Scientist: The target is a Rap1a immunity protein domain-containing protein from Rhizobium, possibly a single domain of it: MSSIAVAVLLAVVTSKSPTGFTDAGLLIADCNSSSRQLVSGYVIGWLDKWNRDDFLARRGIAQSIPNVRAMTNWGYFGESVGVDICISPQLDPAKITGMFCDFLTHNPTLKDAPAEDVMNTFTRGNFLCDKQ

The starting minibinder is: QRPLTPRERHRRRMLRMMRIFLRGFRIFLEANGLEPDFDLNDLDDDELFDLWVRHGLIDPDFENMTPEEAQETLQDRFQRFLERQ

This is the structural model for those sequences.
Amino acid sequence: MSSIAVAVLLAVVTSKSPTGFTDAGLLIADCNSSSRQLVSGYVIGWLDKWNRDDFLARRGIAQSIPNVRAMTNWGYFGESVGVDICISPQLDPAKITGMFCDFLTHNPTLKDAPAEDVMNTFTRGNFLCDKQ
Amino acid sequence: QRPLTPRERHRRRMLRMMRIFLRGFRIFLEANGLEPDFDLNDLDDDELFDLWVRHGLIDPDFENMTPEEAQETLQDRFQRFLERQ
Repeated sequence: MSSIAVAVLLAVVTSKSPTGFTDAGLLIADCNSSSRQLVSGYVIGWLDKWNRDDFLARRGIAQSIPNVRAMTNWGYFGESVGVDICISPQLDPAKITGMFCDFLTHNPTLKDAPAEDVMNTFTRGNFLCDKQ
Repeated sequence: QRPLTPRERHRRRMLRMMRIFLRGFRIFLEANGLEPDFDLNDLDDDELFDLWVRHGLIDPDFENMTPEEAQETLQDRFQRFLERQ
């Protein structure tokens, strides 16, 4: 294996996720302004991506039998993308946006965090499947 | 808040692996039309561990295994469980 190939493999294993295009500070500002609809757009986009990722994770798990390693690997993916959150299809995205804006404004120390990490925290704090 | 000891970190890692396996198993059962008859999300970590040890899916020594040993043991026990059904 060449020195370049080894270096690429090590970089992939040790690299951190890139930051996203949006930080929470931008969304906090939009929540408190006439631009609040931009936060709604962010929330809807995130939920649409989540819905697709949830489907892929569930399908991967269901198709893994009897391979436990494959099932648990898909399970780790599912956990990372939010298979453990449950959002009712009857819930209005505008209500979710309002809840998210409330969360953002009560946690201003998160202003420099990537918006996707803050959204992950928010959804797991409010929509865990194991909470009734 | 104090940092976790190495033993505590290992225990949490192994319990997380167990939870992921059990959620995957539930998703598999639902996708195949097999109805689960209890809510696993109502059990804490120690209750889940004890339950699955009693059902033969988890080795009682699970927490002392490496993750690779645990995966191999889960595979063997899961295969045997399926063969009995």

All structures and binding changes here come from a computational model's assessment of predicted interfaces, not from measurement.

What happens with serine in place of Gly24, in the binder's first helix?

Colleague: It is predicted to improve binding. Glycine only grazes the target's Ile61 and Met71, whereas serine packs against both, so a small side chain probably fills spare room. Binder Leu82 also gains contact with target Pro66, though binder Glu68 loses its salt bridge to target Arg69. This variant becomes the reference.

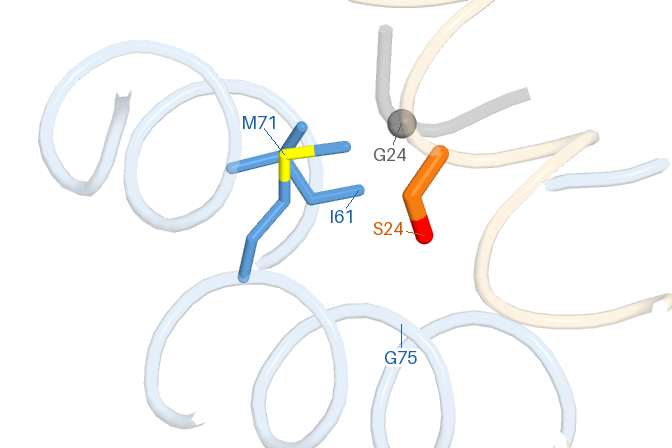
Serine in place of Gly24 near target Ile61, Met71 and Gly75, with the old side chain gray, the new one orange and target residues blue. Here and below, any dashes link polar atoms that lie close in one sampled model; a bond that most other predictions lack is treated as absent in the text.

Scientist: What about leucine in place of Phe21 and tyrosine in place of Phe25, in the same helix?

Colleague: The predicted effect is positive, and both carry forward. Leucine keeps target Met71 but gives up Val68, while tyrosine leaves Met71 and just brushes Ile65. That thinner packing doesn't explain the gain. Hydrogen bonds from the binder's third helix also rearrange: Gln75 switches from the target's backbone to Thr72, and Gln79 reaches the backbone of target Pro66.

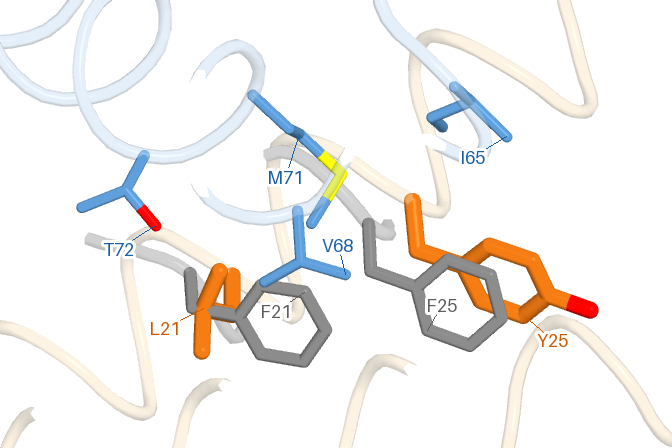
Leucine in place of Phe21 and tyrosine in place of Phe25, with target Ile65, Val68 and Met71.

Scientist: And tyrosine in place of Ala31, glutamate in place of Asn41 and isoleucine in place of Phe78?

Colleague: Together they are predicted to impair binding greatly. Tyrosine packs more closely on target Ala62, but the binder's loop loses Asn41's hydrogen bond to the backbone of target Asp130, an acidic neighbor that may repel glutamate. In the third helix, Phe78 lay against target Val68 and Met71, while isoleucine scarcely reaches Val68. Either loss could matter.

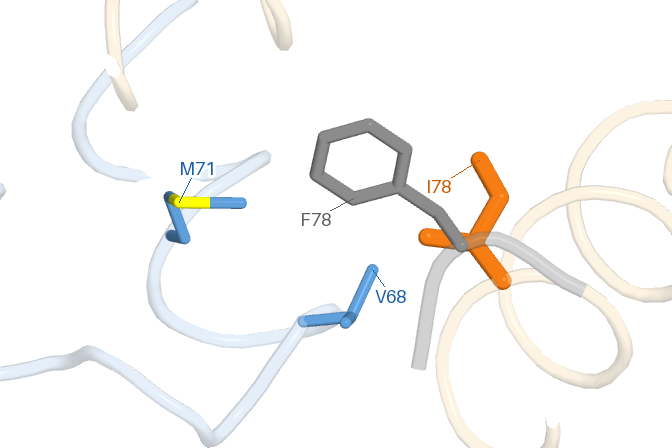
Isoleucine in place of Phe78, with target Val68 and Met71.

Scientist: How does tyrosine in place of Phe78 fare alone?

Colleague: The predicted effect is strongly negative. The ring still packs on target Val68 and Met71, but binder Gln79 loses its hydrogen bonds to the target's backbone, and binder Gln75 moves from target Thr72 to that backbone. The added hydroxyl may fit poorly in this nonpolar patch and shift the helix.

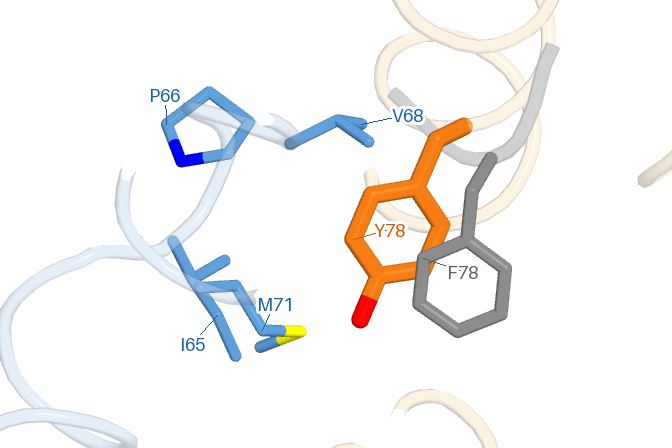
Tyrosine in place of Phe78 near target Val68 and Met71, with the old binder laid onto the new pose.

Scientist: Suppose we put aspartate in place of Met17, asparagine in place of Ile20 and phenylalanine in place of Leu82?

Colleague: That is predicted to impair binding severely. In the first helix, aspartate trades packing on target Tyr76 for a hydrogen bond to it. Asparagine bonds to the backbone of target Thr72 but loses isoleucine's contact with Glu79. In the third helix, phenylalanine drops target Val68 for Ile65, and binder Gln79's backbone bonds disappear. The new hydrogen bonds may not repay the cost of stripping water from polar groups.

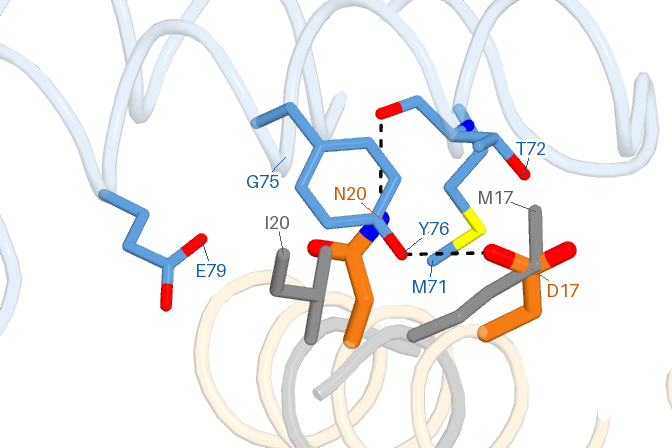
Asparagine in place of Ile20 and aspartate in place of Met17, with target Thr72, Tyr76 and Glu79.

Scientist: What of lysine in place of Arg23 with threonine in place of Ser24?

Colleague: The pair is predicted to impair binding. Lysine forms a salt bridge with target Asp84, which arginine hardly reached. Threonine, however, keeps only Ile61 of serine's target partners, losing Met71. Its extra methyl may be awkward here, though neither mutation is isolated.

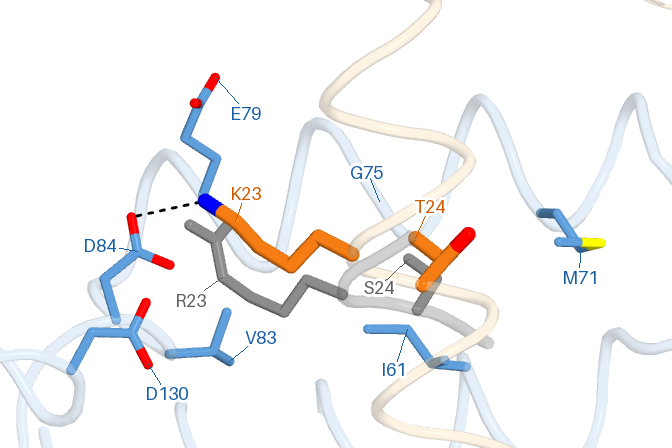
Threonine in place of Ser24 and lysine in place of Arg23, with target Ile61, Met71 and Asp84.

Scientist: And lysine in place of Leu40, in the binder's loop?

Colleague: Predicted binding is essentially unchanged, so the reference stays. Leucine only skims target Asp130, and lysine finds no lasting partner despite its opposite charge. The position seems peripheral.

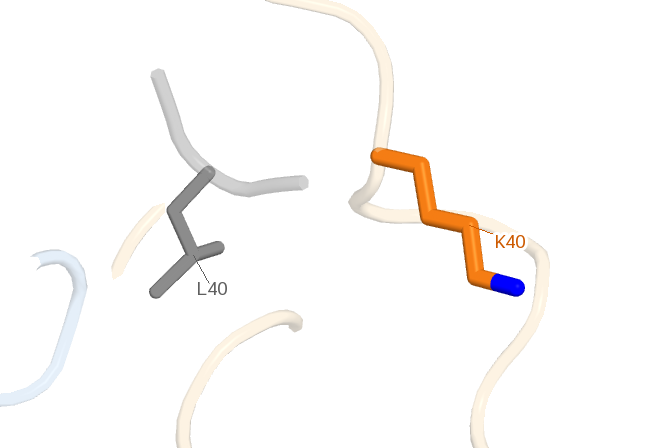
Lysine in place of Leu40, with the old binder laid onto the new pose and no target residue close enough to draw.

Scientist: What about methionine in place of both Ile20 and Leu21?

Colleague: The predicted effect is large and negative. Binder Met20 covers target Gly75, Tyr76 and Glu79 just as isoleucine did, and binder Met21 adds target Val68 to Met71. The contacts don't account for the result, though flexible methionines may cost more to hold still.

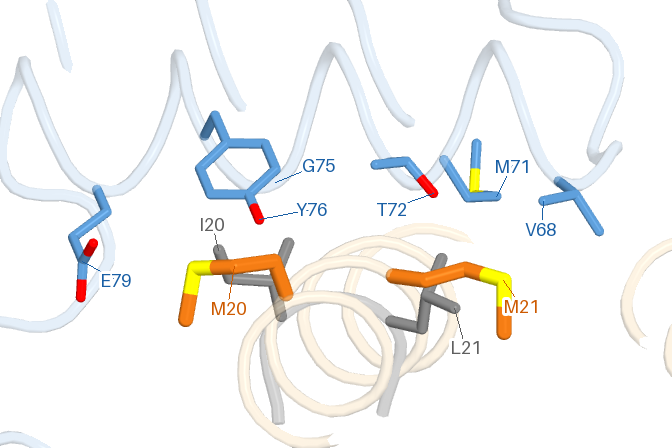
Methionine in place of Ile20 and Leu21, with target Val68, Met71, Gly75 and Tyr76.

Scientist: Then isoleucine in place of both Leu21 and Leu82, with histidine in place of Leu40?

Colleague: This variant is predicted to impair binding. Binder Ile21 loosens the contact with target Met71, binder Ile82 keeps target Val68 but loses Pro66, and histidine has no stable partner. Isoleucine is as hydrophobic as leucine, so shape may be the issue.

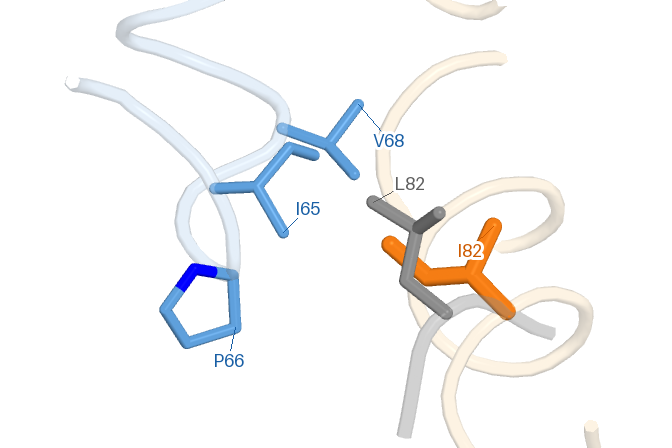
Isoleucine in place of Leu82, with target Ile65, Pro66 and Val68.

Scientist: How about leucine in place of Ser24 and methionine in place of Gln79?

Colleague: The predicted effect is sharply negative, and the binder can no longer be placed reliably, so the new contacts are unknown. Leucine may overfill serine's spot against target Ile61 and Met71. Methionine's side chain also cannot reproduce glutamine's hydrogen bonds to the backbone of target Pro66 and Val68.

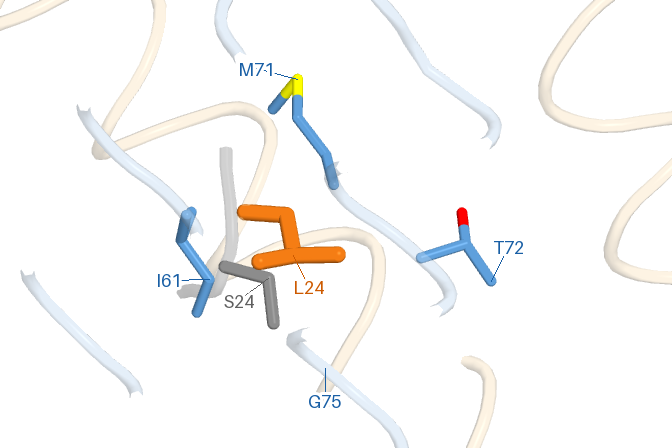
Leucine in place of Ser24, with target Ile61, Met71 and Gly75.

Scientist: And glutamate in place of Arg16, in the first helix?

Colleague: The predicted effect is about neutral, leaving the reference as it is. Arginine packed on target Tyr76 and formed a salt bridge with Glu79, while glutamate merely brushes Tyr76. Binder Arg23 picks up a bridge to target Glu79, which may compensate.

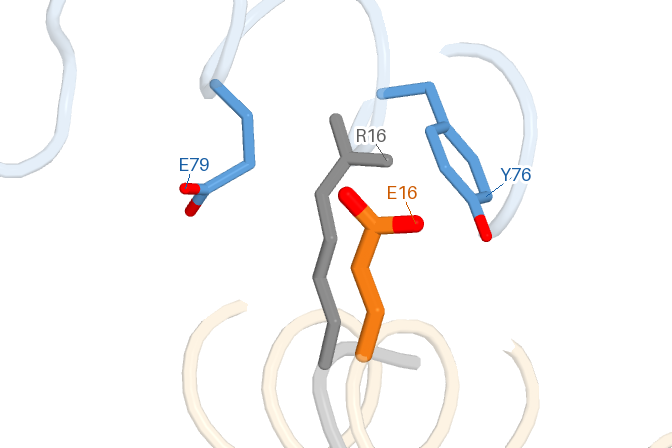
Glutamate in place of Arg16, with target Tyr76 and Glu79.

Scientist: What happens with lysine in place of Leu21 and alanine in place of Leu82?

Colleague: They are predicted to impair binding heavily, and no dependable pose emerges. The leucines rested on nonpolar target residues, Leu21 on Met71 and Leu82 on Pro66 and Val68. Adding a charge at one site and removing most of the side chain at the other plausibly undermines that packing.

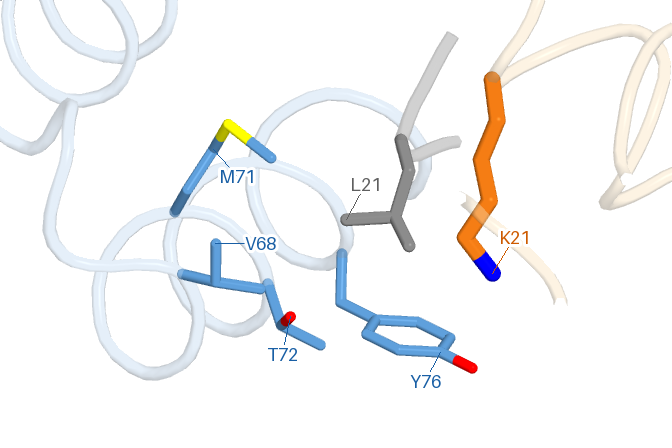
Lysine in place of Leu21 near target Val68 and Met71, with the variant laid onto the earlier design's pose.

Scientist: And leucine in place of Ile20 with tryptophan in place of Leu82?

Colleague: The predicted effect is strongly negative. Leucine keeps target Gly75 and Glu79 but loses Tyr76. Tryptophan, like phenylalanine earlier, swaps target Val68 for Ile65, and binder Gln79 loses its bond to target Pro66. A bulky ring may displace the third helix, but either mutation could be responsible.

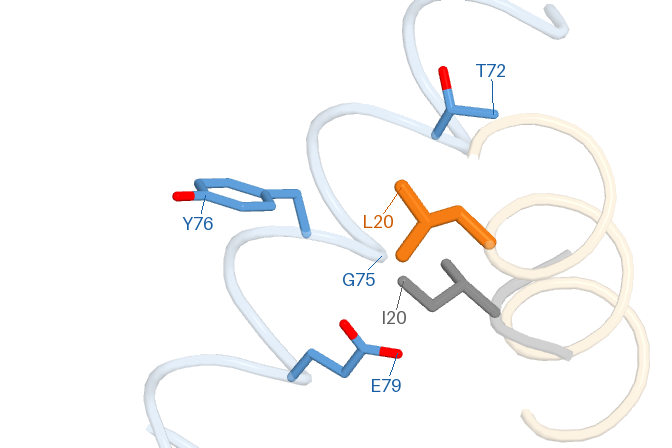
Leucine in place of Ile20, with target Gly75, Tyr76 and Glu79.

Scientist: What about tyrosine in place of Phe28, isoleucine in place of Gln75 and valine in place of Leu82?

Colleague: These are predicted to improve binding, and all enter the reference. In the first helix, tyrosine preserves the packing on target Ala62 and Ile65. Isoleucine stays against target Arg69, giving up Val68 and the hydrogen bond to Thr72. Valine adds target Ile65 while retaining Pro66 and Val68, suggesting that a compact side chain nestles well there, though it can't be credited alone.

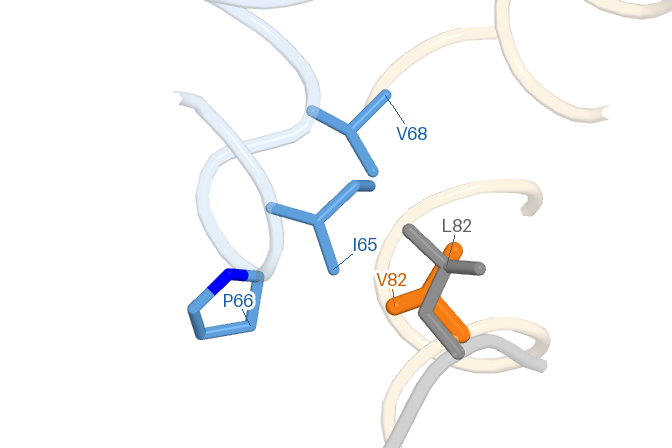
Valine in place of Leu82, with target Ile65, Pro66 and Val68.

Scientist: How do methionine in place of Leu21, glutamine in place of Ser24 and isoleucine in place of Tyr28 fare?

Colleague: They are predicted to impair binding greatly, and the pose becomes uncertain. Leu21 was by now only in light contact with the target. Glutamine may crowd serine's spot by target Ile61 and Met71, while isoleucine removes the ring covering target Ala62 and Ile65.

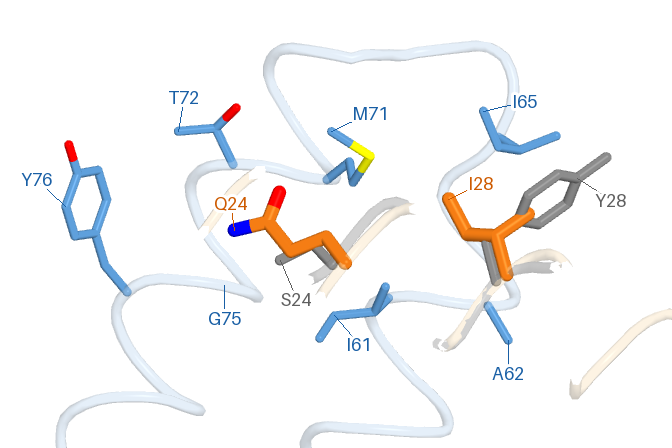
Glutamine in place of Ser24 and isoleucine in place of Tyr28, with target Ile61, Ala62, Ile65 and Met71.

Scientist: And lysine in place of Tyr25 with leucine in place of Ile27, both in the first helix?

Colleague: The predicted effect is negative. Position 25 makes only glancing contact either way. Ile27 spanned target Arg58, Ile61 and Val83, but leucine holds only Ile61, and binder Val82 loses target Ile65. The reduced packing is a likely cause.

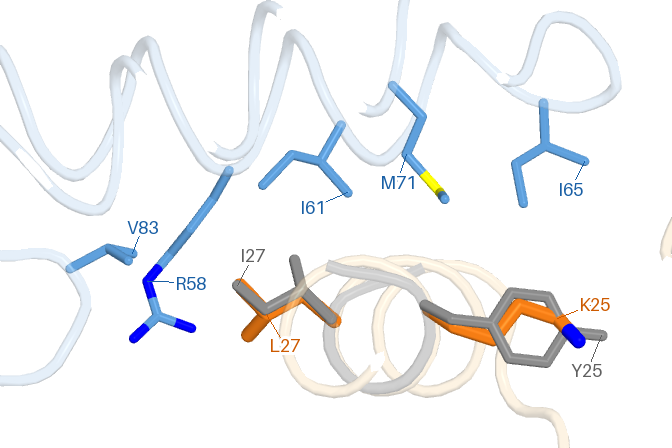
Leucine in place of Ile27 and lysine in place of Tyr25, with target Arg58, Ile61, Met71 and Val83.

Scientist: Which design is best overall?

Colleague: The one carrying Leu21, Ser24, Tyr25, Tyr28, Ile75 and Val82. Its interface is confidently modelled, and its predicted binding is far better than the starting design's. Its sequence is: QRPLTPRERHRRRMLRMMRILLRSYRIYLEANGLEPDFDLNDLDDDELFDLWVRHGLIDPDFENMTPEEAQETLIDRFQRFVERQ

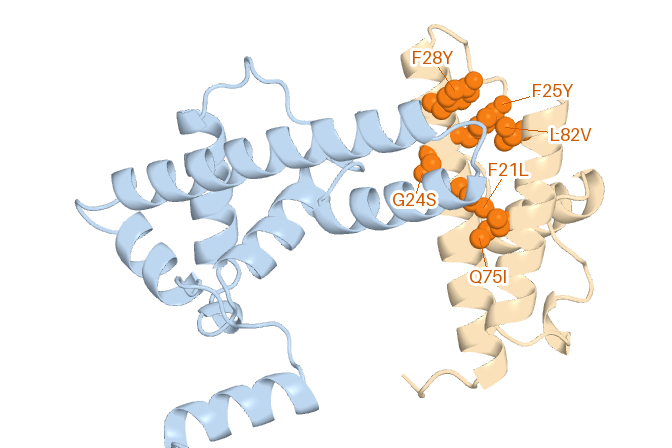
The whole final complex, with the target pale blue, the binder pale orange and side chains that differ from the start as orange spheres.

Scientist: So what does this target want from a binder?

Colleague: The predictions favor closely fitted, mostly nonpolar packing from two helices. In the first, they favor Ile20 against target Gly75 and Tyr76, a small serine at 24 against target Ile61 and Met71, Ile27 against target Arg58, Ile61 and Val83, and an aromatic ring at 28 over target Ala62 and Ile65. In the third, they favor Phe78 on target Val68 and Met71, Gln79 hydrogen-bonding to the target's backbone, and a compact valine at 82 on target Ile65, Pro66 and Val68. Binder positions 16 and 40 appear tolerant of charge changes.

The predictions argue against a hydroxyl on Phe78. Less certainly, since those mutations came in combinations, they disfavor anything larger than serine at 24, aromatic bulk at 82, charges at 17 or 21, and replacing Ile20 or Ile27, even with leucine.